Editing a nanobody against YlmA

The target is the putative ABC transporter ATP-binding protein YlmA from Actinomycetes: MNTVIELDDVALTRGETQILNNITWNTHRGEQWAVLGANGAGKTSLVRVASGKVQPTSGSVRFDGSSVTDLQPQELASRCSLVSLSTTQRLRPSMRVIDVVRSAAWGVSAPFAETYEDIDTQRARDLLGLFSVDHLEERPFHTLSEGERQRIVLARGLMSDPEVLILDEPTAGLDLGARELLIAAMEEIIAGKNAPQVILVTHHLEEIPQGVTHAAVMKDGEIFAAGTVNEVLNGRVLSDAFELALSVENENGRWFARGLPR

The starting nanobody, numbered sequentially like the target, is: EVQLVESGGGLVQPGGSLRLSCAASGFDFSLSFMSWVRQAPGKGLEWVSYITRGELLINYADSVKGRFTISRDNSKNTLYLQMNSLRAEDTASYYCARLGPGEDGPPVWGQGTLVTVSS

All structures and binding effects here are computed estimates, untested by experiment.

Q: Would R to Y at position 53 change predicted binding relative to the starting design, our first template?

A: Yes, it becomes far weaker. In CDR2, R53 hydrogen bonds to target S78 and the backbone of S78, S160 and D161. The tyrosine variant has no reliable pose, plausibly because one hydroxyl cannot replace arginine's several donors. The template stays.

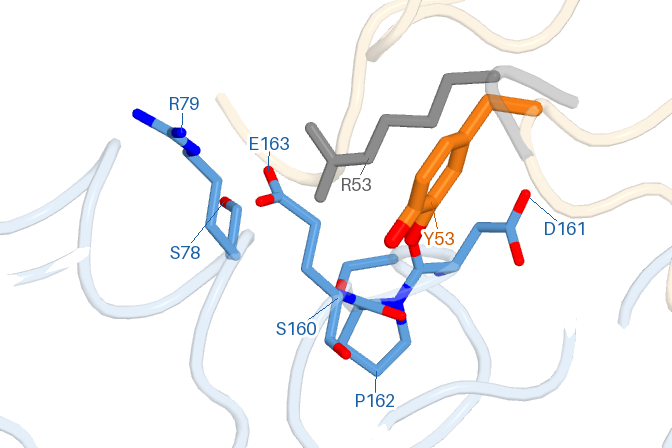
R to Y at position 53 near target S78, S160 and D161, with the old side chain gray, the new orange and the target blue. The close-ups each come from a single predicted structure, whose polar contacts are dashed; some don't hold up in repeat predictions, and the text doesn't count them.

Q: Is T to I at position 52, with L to A at 57 and L to I at 99, worth synthesizing for tighter binding?

A: No, it is predicted to bind far worse. In CDR2, T52 hydrogen bonds to target D161, which isoleucine's side chain cannot do, and L57 rests on target R123, D126 and L127. In CDR3, L99 meets target Y116 and I119. No dependable pose emerges, and no single edit can be blamed. We keep the template.

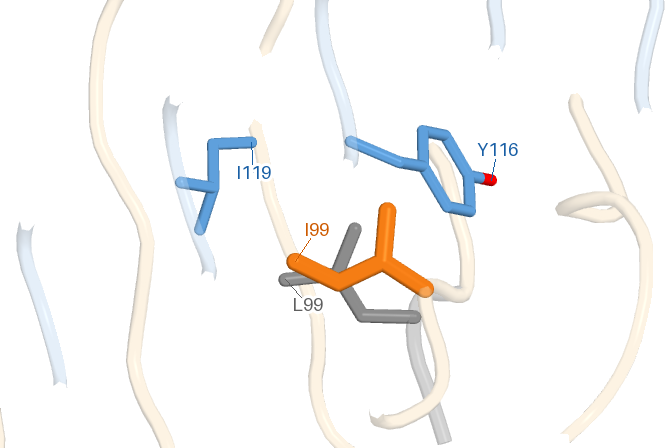
L to I at position 99, laid onto the earlier pose, with target Y116 and I119.

Q: With F to M at position 33, does the modelled nanobody hold on as well?

A: Yes, and even better. This CDR1 residue keeps target R123 and D161 while releasing S160. Binder L31 moves from target R79 to E163, and R53 gains target E163 and the P162 backbone, though T52 loses its hydrogen bond. Flexible methionine may let the loops settle better than a rigid ring does. The template now carries M33.

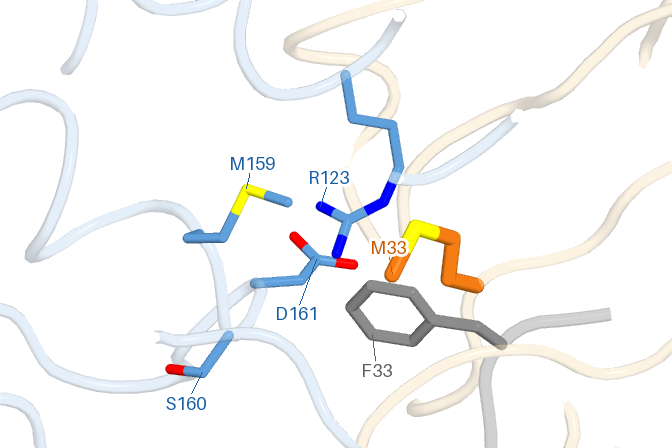
F to M at position 33, with target R123, S160 and D161.

Q: How should we classify the predicted effect of L to A at position 57 with P to R at 107?

A: Strongly affinity-reducing. A57 gives up target D126 and L127, only grazing R123. In CDR3, R107 keeps target Y116, adds V108 and bonds to the W106 backbone. Alanine at 57 has now featured in two large losses, suggesting this position needs bulk, though neither round isolates it. Both edits are dropped.

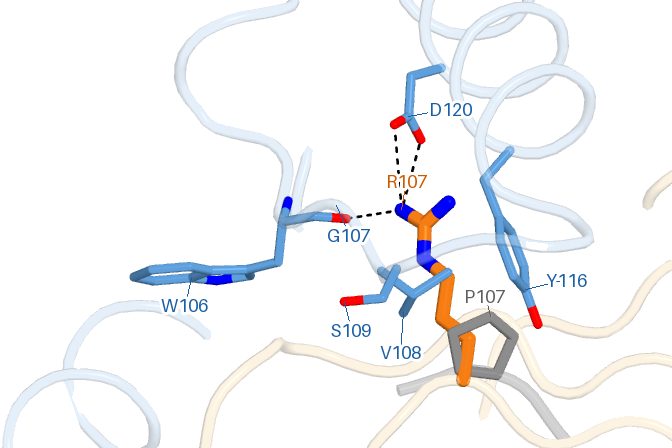
P to R at position 107, with target W106, V108 and Y116.

Q: Does G to F at position 54, with P to Y at 101, impair predicted binding?

A: Yes, it is impaired. G54 only skims target K193 and N194, whereas F54 touches E163 and bonds through its backbone to D161 and N194. In CDR3, Y101 keeps target S78 and W106 and bonds to the S160 backbone. But binder R53 trades its P162 and E163 contacts for bonds to target D161, so the rings may displace a useful arrangement. The template stands.

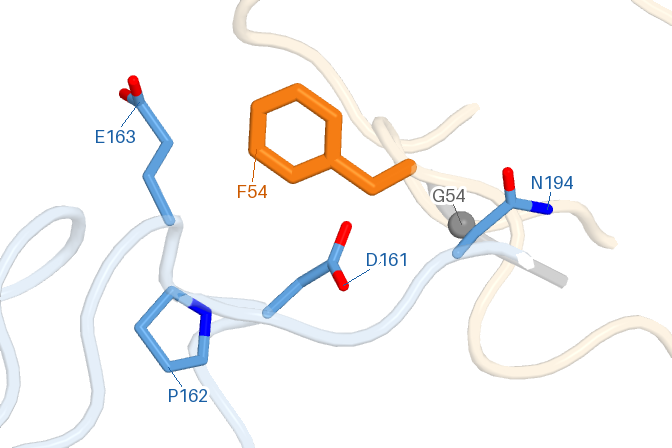
G to F at position 54, with target D161, E163 and N194.

Q: Would T to N at position 52, L to G at 99 and G to N at 100 alter predicted binding?

A: Yes, it weakens. N52 adds a hydrogen bond to target D161, while N100, like the glycine before it, merely brushes target W106. G99 surrenders leucine's packing against target Y116 and I119, a hydrophobic loss that may outweigh the new bond. Nothing carries forward.

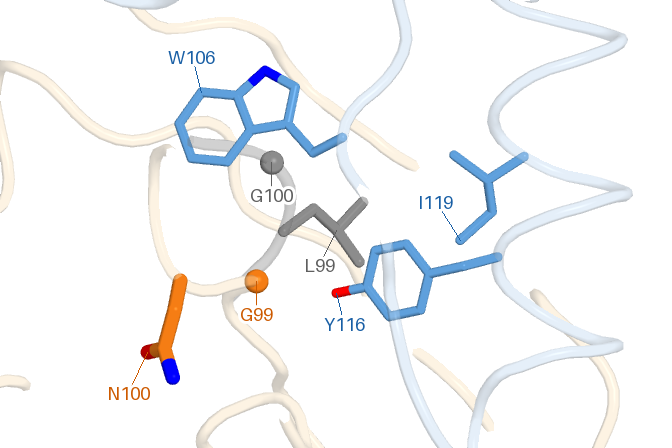
L to G at position 99 and G to N at 100, with target W106, Y116 and I119.

Q: Is L to Y at both positions 31 and 57, with P to S at 107, worth making?

A: No, predicted binding is far worse. In the template, L31 lies against target E163, L57 against D126 and L127, and P107 against Y116. Tyrosines could crowd their sites and serine could loosen CDR3, but without a trustworthy pose these are guesses. The template is unchanged.

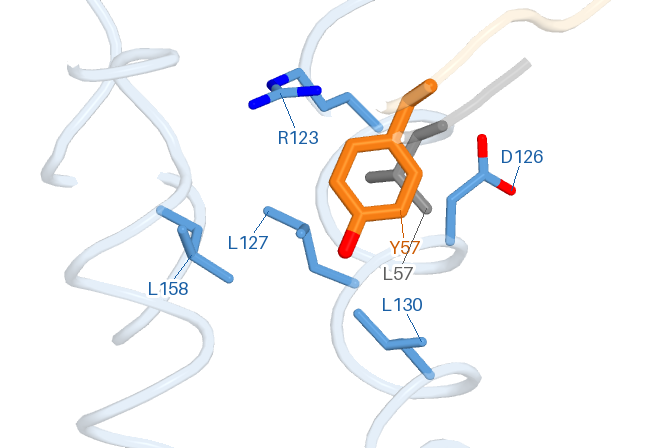
L to Y at position 57, with target R123, D126 and L127.

Q: Does the predicted grip survive M to F at position 33, G to F at 54 and P to D at 107?

A: No, it holds far less well, with no convincing pose. The edits undo the helpful methionine beside target R123 and D161, put a ring near target N194 again, and place a charge where proline meets target Y116. Any could contribute, and all are discarded.

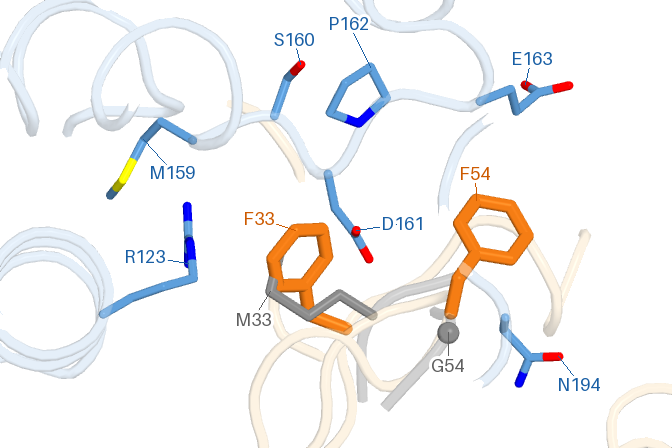
M to F at position 33 and G to F at 54, with target R123, D161 and N194.

Q: What is the predicted class of E to G at position 103 with D to V at 104?

A: Affinity-enhancing. In CDR3, E103 sits near target E75, another negative charge, and D104 has no lasting partner. Now G103 lightly touches target Q74, S78 and W106, while V104 leans on E75. Relief of repulsion is a likely reason, although the new packing may also help. Both join the template.

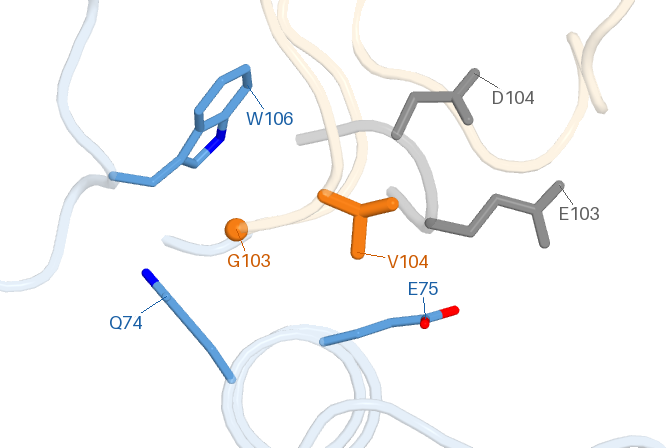
E to G at position 103 and D to V at 104, the old binder laid onto the new pose, with target Q74, E75 and W106.

Q: Do G to S at position 54, L to V at 57 and N to D at 59 harm modelled binding?

A: No, they improve it. In CDR2, S54 bonds to target D161 through both hydroxyl and backbone. V57 retains target D126 and L127, and binder L56 gains hydrophobic partners in target L158 and I189. D59 swaps asparagine's hydrogen bond with target D126 for one with Q122, despite D126's like charge. The credit cannot be divided, and all three are kept.

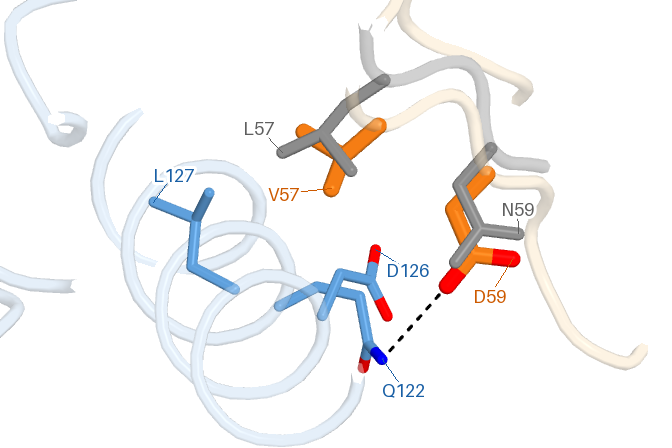
N to D at position 59 and L to V at 57, with target Q122, D126 and L127.

Q: Would L to E at position 31, Y to H at 50 and G to A at 100 shift predicted binding?

A: Yes, it is weaker. E31 brings a negative charge against target E163. In CDR2, H50 keeps target I119 and bonds to R123, but loses tyrosine's hydrogen bond to D126. A100 scarcely reaches target W106. Repulsion and the shorter ring are both plausible costs. The template remains.

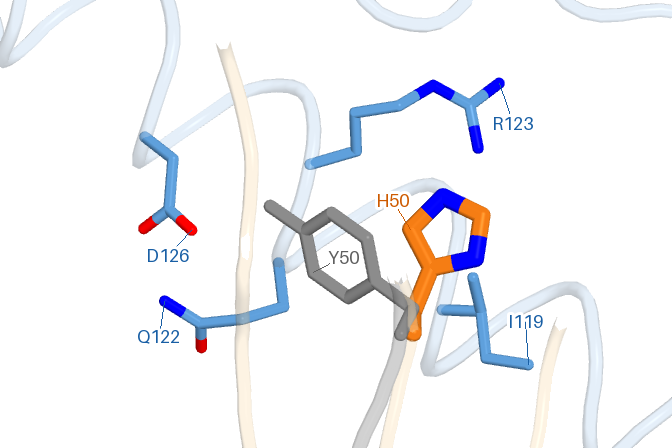
Y to H at position 50, with target I119, R123 and D126.

Q: Does S to R at position 54, with R to Y at 98 and P to L at 101, merit synthesis?

A: No, it is expected to bind far worse. R54 adds a salt bridge to target D161 and bonds to the backbone of P162, N194 and A195. Y98 loses arginine's faint touch on target Y116, and position 101 moves from target S160 to E75. Binder R53 again loses target P162 and E163, perhaps displaced by its neighbour, but the contacts hardly explain so large a drop. We retain the template.

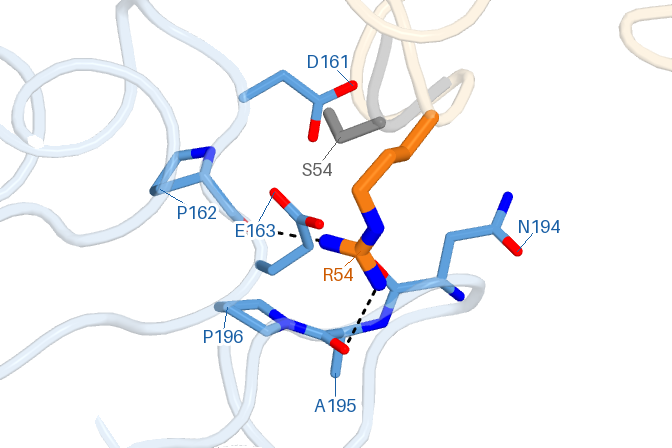
S to R at position 54, the old binder laid onto the new pose, with target D161, P162 and N194.

Q: With L to N at position 56 and D to E at 59, is the predicted hold as good?

A: No, it is far poorer, and no reliable pose is found. L56 sits against target L158 and I189, an oily patch ill suited to asparagine. Glutamate's extra length could also disrupt the bond to target Q122. Neither edit is kept.

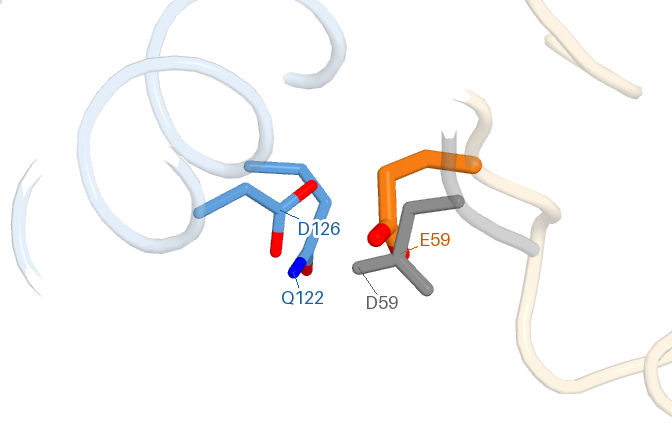
D to E at position 59, with target Q122 and D126.

Q: How do the predictions classify D to S at position 59 with V to F at 108?

A: Affinity-reducing. S59 replaces the repulsion from target D126 with a hydrogen bond, but loses Q122. Binder V108 in CDR3 has no regular partner, and F108 only grazes target Y116. The Q122 bond may matter more than the charge, or the ring may be costly. The template holds.

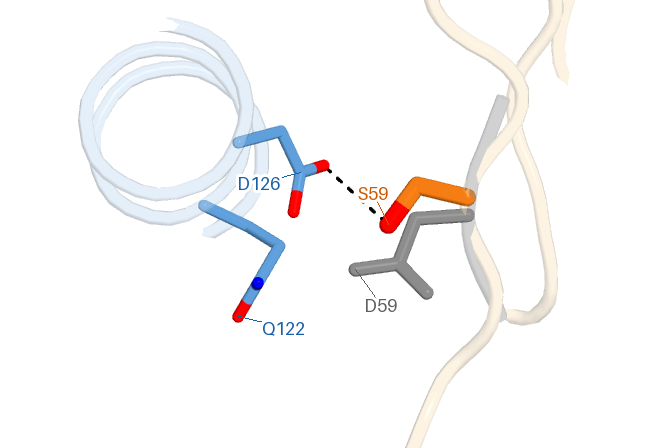
D to S at position 59, with target Q122 and D126.

Q: Do G to P at position 100, P to K at 101 and P to V at 107 impair predicted binding?

A: No, binding improves. Where P101 only rests on target S160, K101 donates hydrogen bonds to the backbone of S160 and D161 and lies along R79. V107 keeps target V108 and Y116, exchanging A110 for F112. P100, like glycine, has no steady partner but may stiffen CDR3. Binder S35 also gains a bond to target Y116. All three enter the template, sharing the credit.

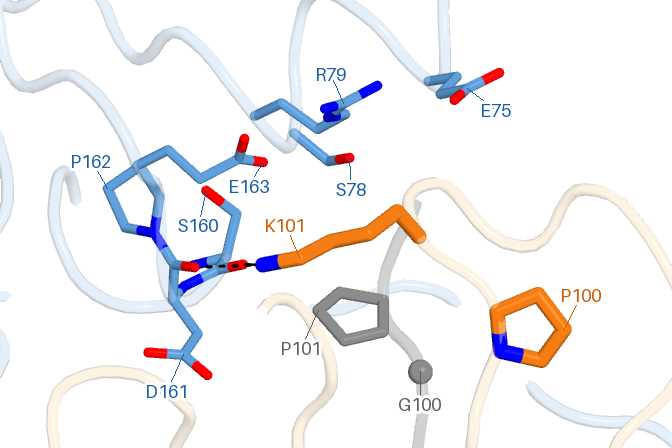
P to K at position 101 and G to P at 100, with target R79, S160 and D161.

Q: Would S to A at position 54, D to E at 59 and G to P at 102 affect predicted binding?

A: Yes, it becomes far weaker. A54 keeps the backbone bond to target D161. E59 loses target Q122 yet stays near the negative D126, perhaps the main cost. P102 adds packing on target Q74, S78 and W106, but binder K101 loses target R79 and V104 loses Q72. These edits are set aside.

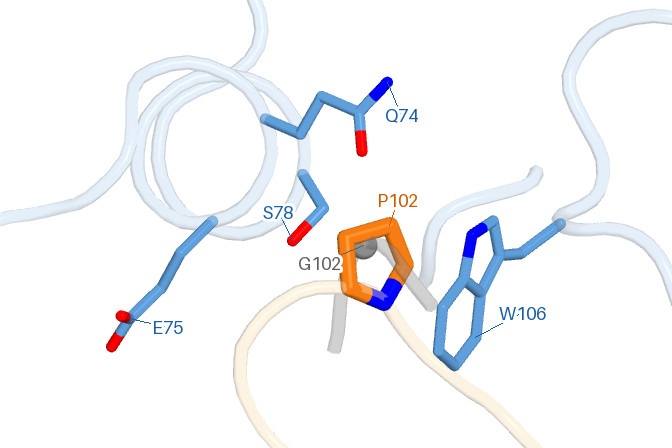
G to P at position 102, with target Q74, S78 and W106.

The best design is the template from round 15, predicted to bind far better than the start, with a confidently modelled interface: EVQLVESGGGLVQPGGSLRLSCAASGFDFSLSMMSWVRQAPGKGLEWVSYITRSELVIDYADSVKGRFTISRDNSKNTLYLQMNSLRAEDTASYYCARLPKGGVGPVVWGQGTLVTVSS

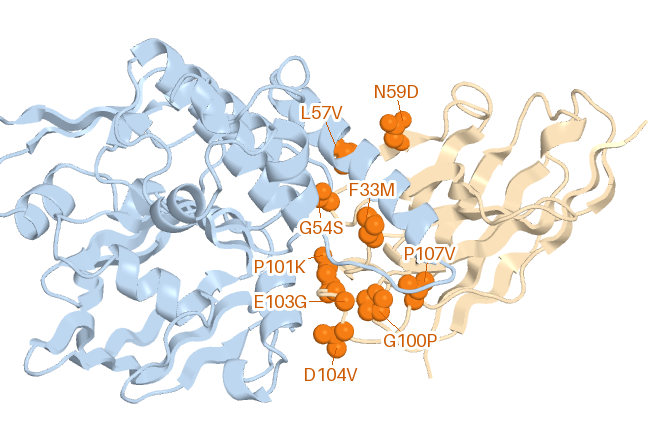
The final complex, with the target pale blue, the binder pale orange and side chains changed from the start as orange spheres.

What does this target want? The predictions favor hydrogen bond donors along its S160 to P162 loop, supplied by binder R53 and K101, with small S54 and flexible M33 alongside. They favor aliphatic side chains at binder 56, against target L158 and I189, at 57, against L127, and at 99 and 107, against Y116. Binder Y50 and D59 bond to target D126 and Q122 respectively, while framework L45, W47 and W109 cover target F112 and I119.

The predictions argue against tyrosine at binder 53, acidic residues facing target E75 or E163, large side chains at 54, alanine at 57, glutamate at 59, and giving up leucine at 56 or 99. Only the edits at 33 and 53 are tested alone, so the other preferences are inferred from combinations.